Target, a bacterial four-helix bundle protein: MFQFENLIVWQKSIDYADRIYDLTDRFPRDEKFGLTAQLRRAAVSISSNIAEGDGRTSKTDHARFIEIAYGSLMETISQVTLAARRQWLSDDELAKLRHAAEEIARMLSGLRRSILAPSNKQ

Starting antibody Fv, heavy and light variable domains: VH: DVQLKQSGPGLVQPSQSLSITCTVSGFSLTSSDIHWVRQSPGKGLEWLGVIFYDGSTFYNAAFISRLTISKDNSKSQVFFKMNSLQANDTGIYYCGRQENWQGLDYWGQGTSVTVSS VL: DIQMTQTTSSLSASLGDRVTISCRASQDIIDALNWYQQKPDGTVKLLIYYTDDLESGVPSRFSGSGSGTDYSLTISNLEQEDIATYFCQQALLISTTFGGGTKLEIK

The predicted pose of the binder on its target:
């Protein structure tokens, strides 16, 4: 068991990406190399950057990967909003994704803040 | 509408196995994670493990050698099995649902387990 | 593992009082803190998740606060139905842990 696997935010980012894979299976075939590919790549990037940041010894590097994860999360929200406008996602499906993303965003922001906080080892 | 119903109370002899079934209604086991927590006079609330929506599991390290959690999605049932019970395993065992990030929003009624010393 | 400490195990207060229950984590838990109410009959109810978000159906006299390692549950205008034991829980890790509980009684 790698240390990052015990982080709830990592597990929930995997769940988020898994849901996006399920939902994008229904996107138009013409989007296979368009929005489908872009959205899946952004979704996977969230969990990948959480895991990569955990492998860094520098606090500055760790925080930078958490910022990248956050940016990828925001990218998925922009893309699923477009998909809902195209009626490729229902309003209910979009609402559930947004709710999950809001929780992940809070935890990523908190994690970055915690990484950059001064040590109290004195 | 959401309910988690646990099998009845258990009287268990030392070194025997404990089995509890958590039967759920009002939601699908394919969209929720089910946690197991016990309460004992000496240790309060203690998390034991989780079975995720996809069937994967994560156990408290102190219990991993003797705990198995499984489920049957079509029967809406989650199965808890713990081996080699000792007197300090006496307590109330709960199943609890986590659907989002909102903690354990619904709990079973608890299964009282007594392990004679 | 992350240790969760509720140093006050028992607390007495009068109806109408403002009561604060404290919870401390052994490390920064990044606001991932939930509060539960356990009634004397054993029924457990989620009150607050992620430090300060009220669960649906929970009265607004309950509120949560804190950050880092220090968190609090506040009950304003204490009512008879608030007799219970209150537990905090860190939800930063999948291997979640609970505080020892604070039993609230009305004197």
């Amino acid at each position: 068991m790698f240390q990052f696997e015990n982080l709830i935010v990592w597990q929930k980012s995997i769940d988020y990406a898994d849901r996006i894979y399920d939902l994008t299976d229904r996107f138009p075939r013409d989007e296979k190399f368009g929005l489908t590919a872009q959205l899946r790549r952004a979704a996977v990037s969230i969990s990948s950057n959480i895991a990569e940041g955990d492998g860094r010894t520098s606090k500055t590097d760790h925080a930078r990967f958490i910022e990248i994860a956050y940016g990828s999360l925001m990218e998925t929200i922009s893309q699923v909003t477009l998909a809902a406008r195209r009626q490729w996602l229902s309003d209910d499906e979009l609402a559930k994704l947004r709710h999950a993303a809001e929780e992940i965003a809070r935890m990523l922001s908190g994690l970055r803040r915690s990484i950059l906080a001064p040590s109290n080892k004195q | 509408d959401v309910q988690l119903k646990q099998s009845g109370p258990g009287l268990v002899q030392p070194s025997q196995s404990l089995s509890i079934t958590c039967t759920v209604s009002g939601f699908s086991l394919t969209s929720s994670d089910i946690h197991w927590v016990r309460q004992s006079p000496g240790k309060g609330l203690e998390w034991l493990g989780v079975i995720f929506y996809d069937g994967s599991t994560f156990y408290n390290a102190a219990f991993i050698s003797r705990l198995t959690i499984s489920k049957d999605n079509s029967k809406s049932q989650v199965f808890f099995k713990m081996n080699s019970l000792q007197a300090n395993d006496t307590g109330i065992y709960y199943c609890g649902r986590q659907e989002n990030w909102q903690g354990l929003d619904y709990w079973g009624q608890g299964t009282s387990v007594t392990v004679s010393s | 593992d992350i240790q969760m400490t509720q140093t006050t195990s028992s607390l007495s207060a009068s109806l109408g009082d403002r009561v604060t229950i404290s919870c401390r984590a052994s490390q920064d838990i990044i606001d991932a803190l939930n509060w539960y109410q356990q009634k004397p009959d054993g029924t457990v109810k989620l009150l607050i998740y992620y430090t300060d978000d009220l669960e649906s159906g929970v009265p607004s006299r309950f509120s949560g606060s804190g950050s880092g390692t220090d968190y609090s549950l506040t009950i304003s205008n204490l009512e008879q139905e608030d007799i219970a034991t209150y537990f905090c829980q860190q939800a930063l890790l999948i291997s979640t842990t609970f505080g020892g509980g604070t039993k609230l009684e009305i004197k």

The site spans the target's N-terminal region, from Met1 to Asp18, and a helical stretch from His99 to Ser114. The heavy loops and light CDR3 face the first, while light CDR1 and CDR2 face the second. Binder residues are always marked heavy or light and are numbered sequentially along each chain, not by an antibody scheme. Unmarked residues are the target's. All structures are models, and each verdict on binding is a prediction drawn from them, not a measurement.

## Round 1

Problem: Should I worry about binding with heavy Y53S + light I94R?

Solution: Yes, it is predicted to worsen greatly. Heavy Tyr53 hydrogen-bonds to Asp15 and Asp18, while light Ile94 packs against Asn6, Ile8 and Gln11. Serine shortens the reach and arginine brings charge into a packed spot, but the variant cannot be placed reliably, so neither is singled out.

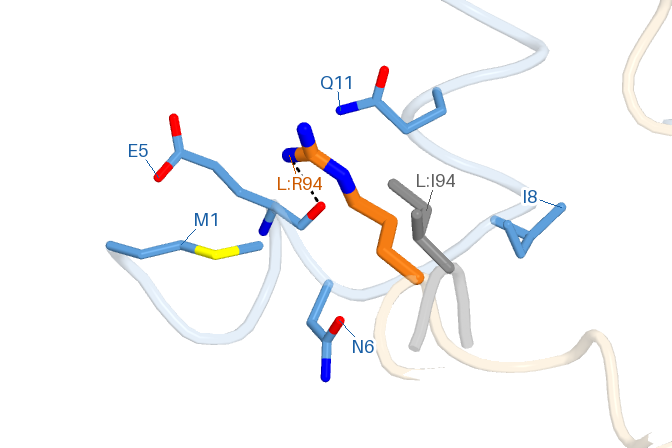
Light I94R near Met1, Glu5, Asn6, Ile8 and Gln11, with the old side chain gray, the new one orange and the target blue. Here and below, any dashes link polar atoms that lie close in one sampled model; the text counts only contacts that most of the models share.

## Round 2

Problem: Is complex formation favoured or disfavoured by heavy Y53H + heavy N100D + light I94V?

Solution: Favoured, in the prediction, and this becomes the working design. Heavy Asp100 gains a backbone hydrogen bond to Lys12, whose positive charge may also suit it. Light Val94 keeps the backbone bonds to Asn6 but leaves Ile8, and heavy His53 only grazes Asp15. The swaps share the credit.

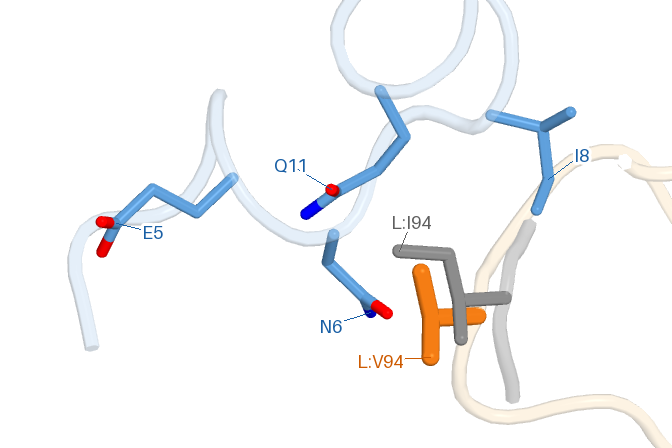
Light I94V near Glu5, Asn6, Ile8 and Gln11.

## Round 3

Problem: Plainly, does light A91Q help or harm?

Solution: Neither, by the model. The longer side chain rests against Ile8, and heavy His53 gains a hydrogen bond to Asp15, yet these contacts bring no clear benefit. The swap is dropped.

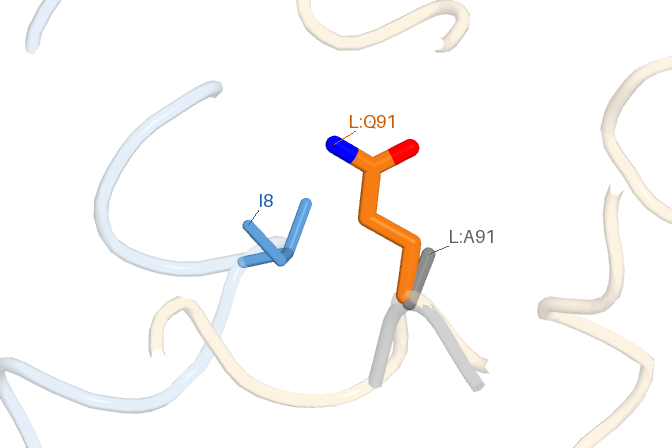
Light A91Q beside Ile8.

## Round 4

Problem: A colleague thinks light D31S + V94P binds more poorly than the working design. Do you agree?

Solution: Yes, predicted binding is far poorer. No dependable pose emerges. Serine cannot keep light Asp31's salt bridge to Arg113, and proline lacks the amide hydrogen that light Val94 may need to pair with Asn6.

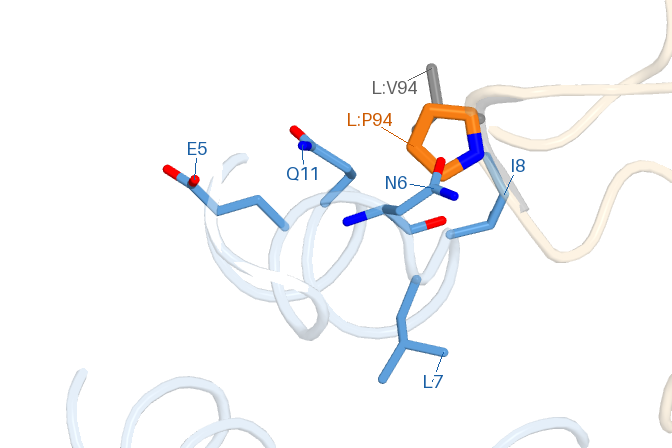
Light V94P, laid onto the earlier pose, near Glu5, Asn6, Leu7, Ile8 and Gln11.

## Round 5

Problem: Is heavy H53I cause for concern?

Solution: No, predicted binding is about the same. Histidine only brushes Asp15 and isoleucine makes no lasting contact, so there is apparently little to lose. Heavy His53 stays.

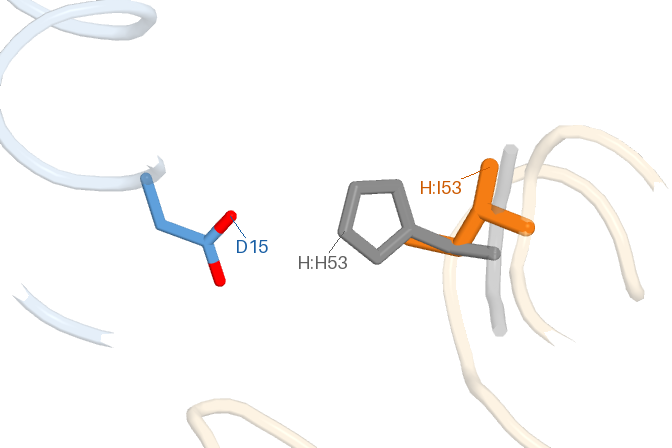
Heavy H53I beside Asp15.

## Round 6

Problem: Does heavy W101R + light A91L + light V94Y favour or disfavour the complex?

Solution: The model strongly disfavours it. Heavy Trp101 lies against Ile8, Gln11 and Lys12 and hydrogen-bonds to Asp15. Arginine there could repel Lys12, and the larger light side chains could crowd Ile8. With the pose uncertain, both are conjectures.

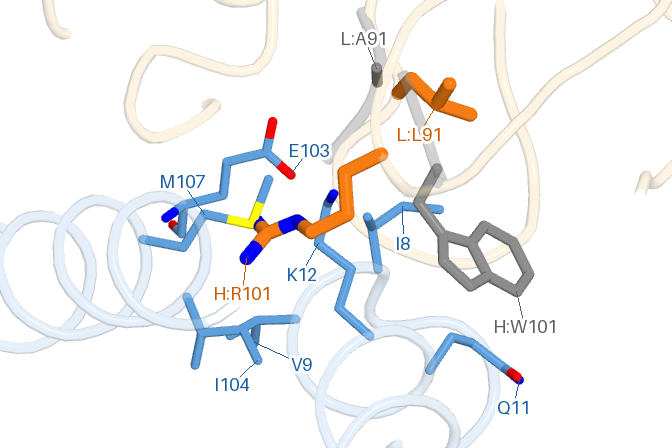
Heavy W101R and light A91L, laid onto the earlier pose, near Ile8, Val9, Gln11, Lys12, Glu103, Ile104 and Met107.

## Round 7

Problem: Does heavy H53F + heavy F58L + light D53L help or harm?

Solution: It harms predicted binding greatly. Light Leu53 cannot form the salt bridge to Arg106, and light Asp31 loses its bridge to Arg113. Heavy Leu58 keeps Met1 but loses Asn6, while heavy Phe53 still only skims Asp15. Lost charge pairing is a plausible cause, though it is not tested alone.

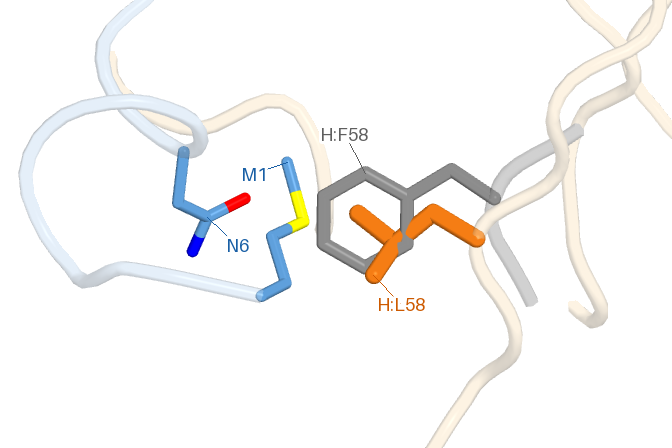
Heavy F58L near Met1 and Asn6.

## Round 8

Problem: Is my colleague right that heavy F58N + light I30D + light S95R weakens binding?

Solution: Yes, severely, according to the prediction. No trustworthy placement is found. Light Ile30 covers Gly110, Leu111 and Ser114, where burying aspartate would probably be costly. The other swaps remove heavy Phe58's ring from Met1 and light Ser95's hydroxyl from Asn6.

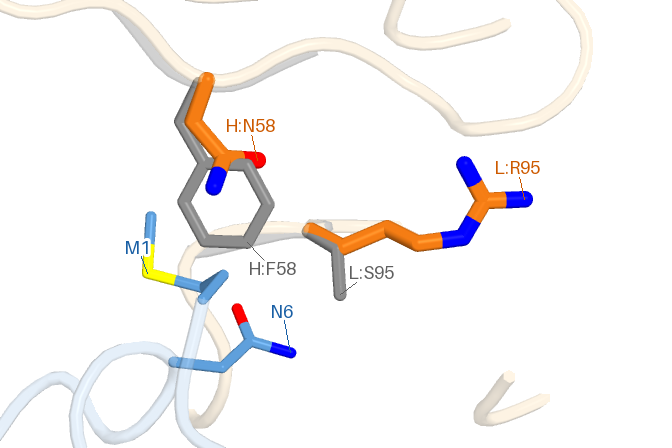
Heavy F58N and light S95R, laid onto the earlier pose, near Met1 and Asn6.

## Round 9

Problem: Should light D53K + S95P worry me?

Solution: Yes, binding is expected to fall sharply. Lysine puts a positive charge where aspartate paired with Arg106, and proline removes the hydroxyl and amide hydrogen available to Asn6. Either could explain why the model finds no convincing complex.

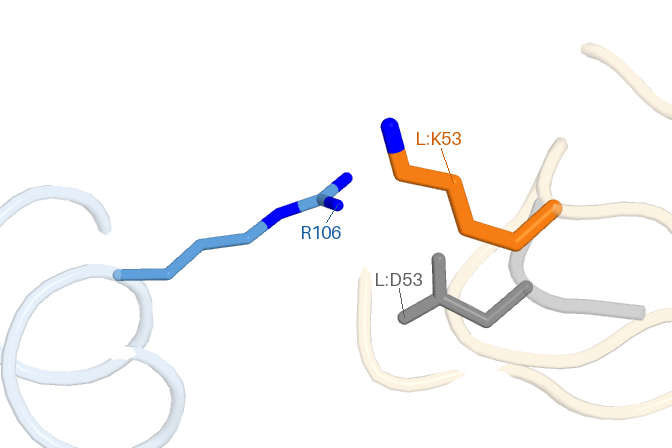
Light D53K beside Arg106.

## Round 10

Problem: Is the complex favoured or disfavoured by heavy F58W + light L92H?

Solution: Disfavoured, as modelled. Heavy Trp58 adds Glu5 to its contacts with Met1 and Asn6, and light His92 keeps the backbone bond to Ile8. Light Asp31 loses its bridge to Arg113, but the contacts do not clearly explain the decline.

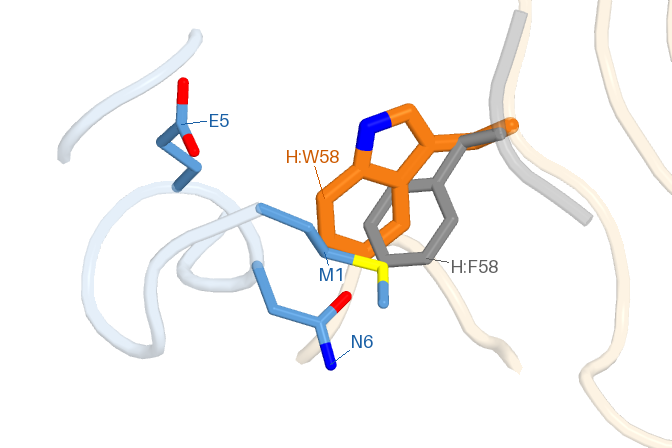
Heavy F58W near Met1, Glu5 and Asn6.

## Round 11

Problem: Put simply, does heavy F58P help or harm?

Solution: Neither, in the prediction, and it is not kept. Proline retains Met1 but gives up Asn6, and the bridge from light Asp31 to Arg113 disappears again. Neither the ring nor that bridge seems essential, which points tentatively to light L92H in round 10.

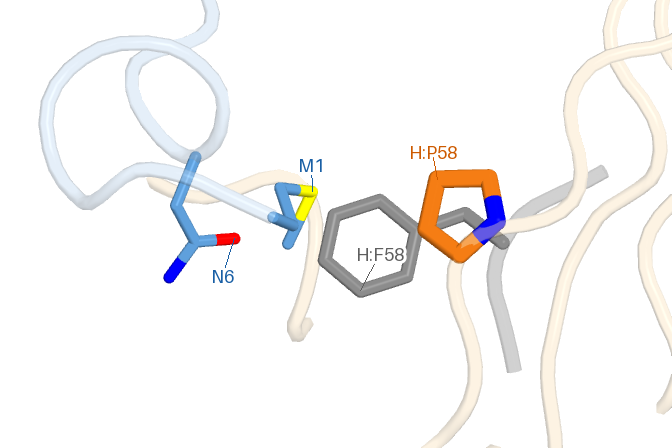
Heavy F58P near Met1 and Asn6.

## Round 12

Problem: My colleague expects light A32L to bind more poorly. What is your opinion?

Solution: It is predicted to bind more strongly, and joins the working design. Alanine makes no steady contact, whereas leucine reaches Met107, probably filling a gap beside that hydrophobic side chain. Light Tyr50 also settles against Glu103, while light Ile30 leaves Ser114.

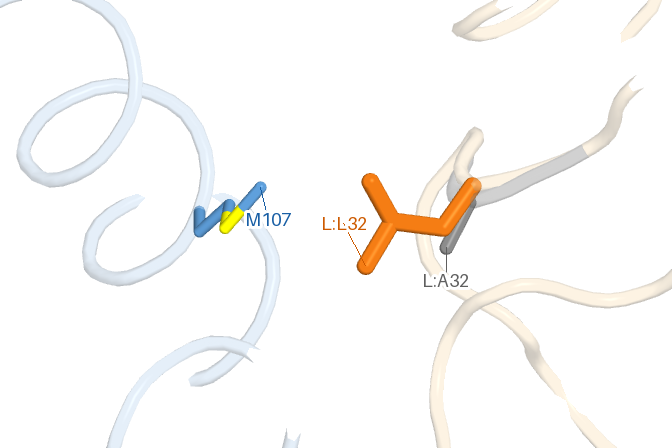
Light A32L beside Met107.

## Round 13

Problem: Need I worry about heavy F52L + light S95T?

Solution: No, predicted binding improves, and both swaps are carried forward. Light Thr95 keeps serine's hydrogen bonds to Asn6 and adds packing, presumably through its methyl group. Heavy Leu52 just reaches Gln11, where phenylalanine had no lasting contact. Heavy His53 now bonds to Asp15 and heavy Phe58 meets Glu5, though light Asp53 nears the like-charged Glu103. Neither swap can claim the gain alone.

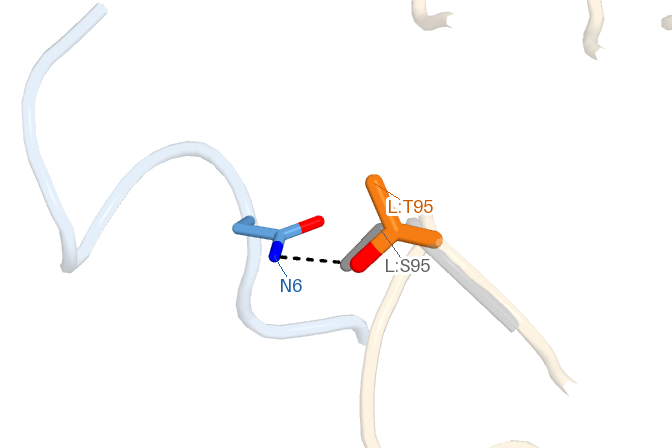
Light S95T beside Asn6.

## Round 14

Problem: Is complex formation favoured or disfavoured by heavy W101N + light I30L?

Solution: Heavily disfavoured, by computation. Light Leu30 still covers Gly110 and Leu111, but heavy Asn101 only grazes Ile8, Lys12 and Met107 and lacks the bond to Asp15. Hydrogen bonds also vanish from heavy Asp100 to Lys12, heavy Gln102 to Glu103 and light Tyr50 to Arg106. Losing the broad tryptophan ring is the likelier cause.

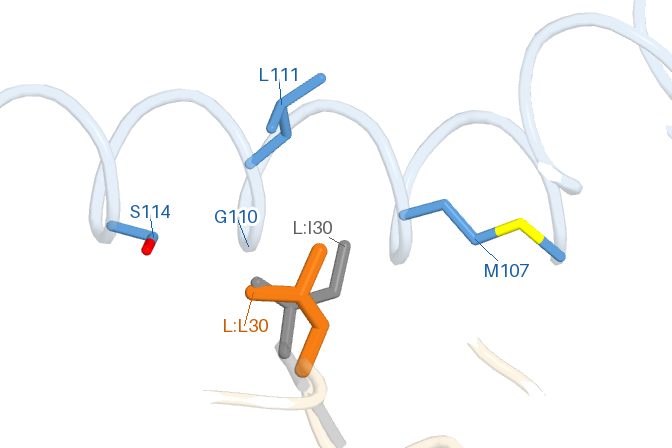
Light I30L near Met107, Gly110, Leu111 and Ser114.

## Round 15

Problem: Tell me plainly whether light L32P + D52V + D53A helps or harms.

Solution: It harms, with a large predicted loss. Light Pro32 still meets Met107, but both aspartates' salt bridges to Arg106 are gone. Light Tyr50 trades its bond to Arg106 for one to Lys12. Leaving the arginine unpaired probably matters, although proline may also strain its loop.

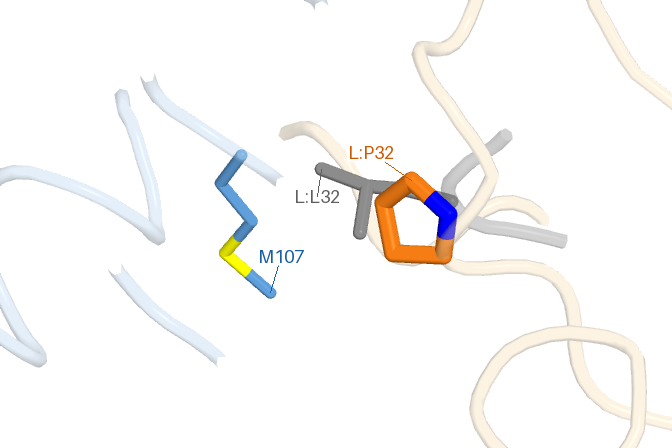
Light L32P beside Met107.

## Round 16

Problem: Does light A91Q + L93K bind more poorly, as my colleague suspects?

Solution: No, predicted binding is comparable. Light Gln91 only brushes Ile8, as alanine does. Light Lys93 keeps Asn6 and adds Leu7, perhaps because its long carbon chain can stand in for leucine. Neither is kept.

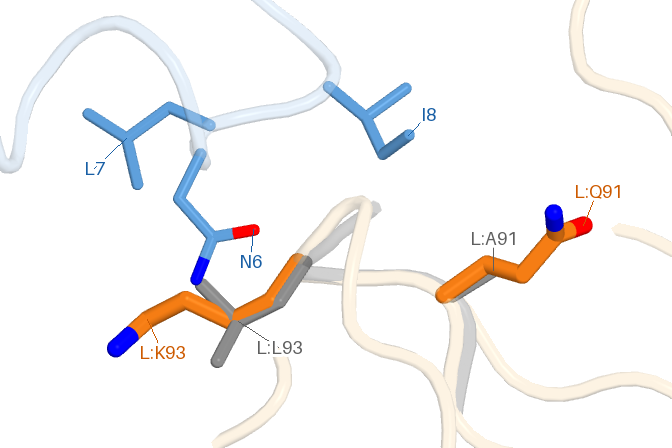
Light L93K and A91Q near Asn6, Leu7 and Ile8.

## Round 17

Problem: Should I be concerned about heavy F58L + D100S?

Solution: Yes, binding is predicted to worsen. Heavy Leu58 keeps only Met1, and heavy Ser100 loses the bond to Lys12. Heavy Trp101 shifts toward Glu103, leaving Ile8, Gln11 and Asp15. Since heavy position 58 tolerated proline earlier, heavy D100S is the stronger suspect, perhaps because aspartate steadies the loop.

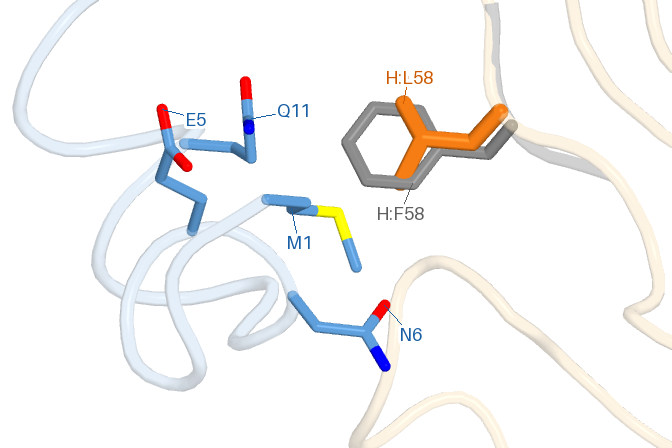
Heavy F58L near Met1, Glu5, Asn6 and Gln11.

## The resulting design

The best design comes from round 13 and carries heavy F52L + Y53H + N100D and light A32L + I94V + S95T. Its modelled interface is confident, and its predicted binding is far better than at the start.

Final sequences: VH: DVQLKQSGPGLVQPSQSLSITCTVSGFSLTSSDIHWVRQSPGKGLEWLGVILHDGSTFYNAAFISRLTISKDNSKSQVFFKMNSLQANDTGIYYCGRQEDWQGLDYWGQGTSVTVSS VL: DIQMTQTTSSLSASLGDRVTISCRASQDIIDLLNWYQQKPDGTVKLLIYYTDDLESGVPSRFSGSGSGTDYSLTISNLEQEDIATYFCQQALLVTTTFGGGTKLEIK

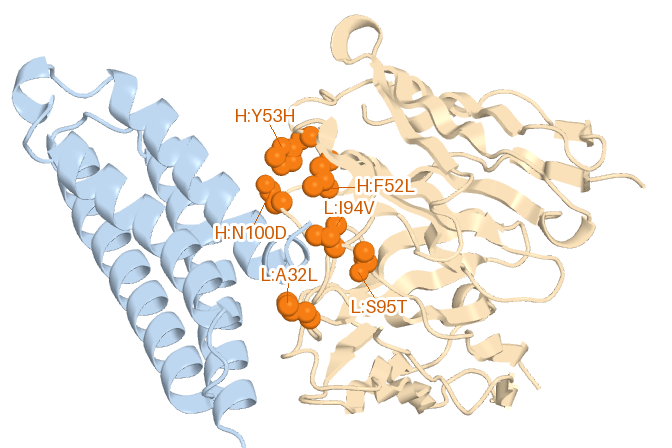
The final complex, with the target pale blue, the binder pale orange and the changed side chains as orange spheres.

## What this target wants

Near the target's N-terminus, the predictions favour a large aromatic at heavy 101 against Ile8, Gln11 and Lys12, with aspartate beside it at heavy 100. Light 92, 94 and 95 supply backbone hydrogen bonds to Ile8 and Asn6. A compact hydrophobe suits light 94, and a small hydroxyl side chain, preferably threonine, suits light 95.

On the later helix, they favour aliphatic side chains at light 30 and 32 over Gly110, Leu111 and Met107, with light Tyr50 alongside and acids at light 52 and 53 facing Arg106. Leucine at light 32 is the only gain traced to a single swap. Heavy 53 and 58 and light 91 and 93 each tolerate some change.

The predictions argue against replacing heavy Trp101 with a small or charged residue, removing the acids at Arg106, charging light 30, or putting proline or long, bulky side chains at light 94 or 95. These warnings come from combined swaps, so each is an inference.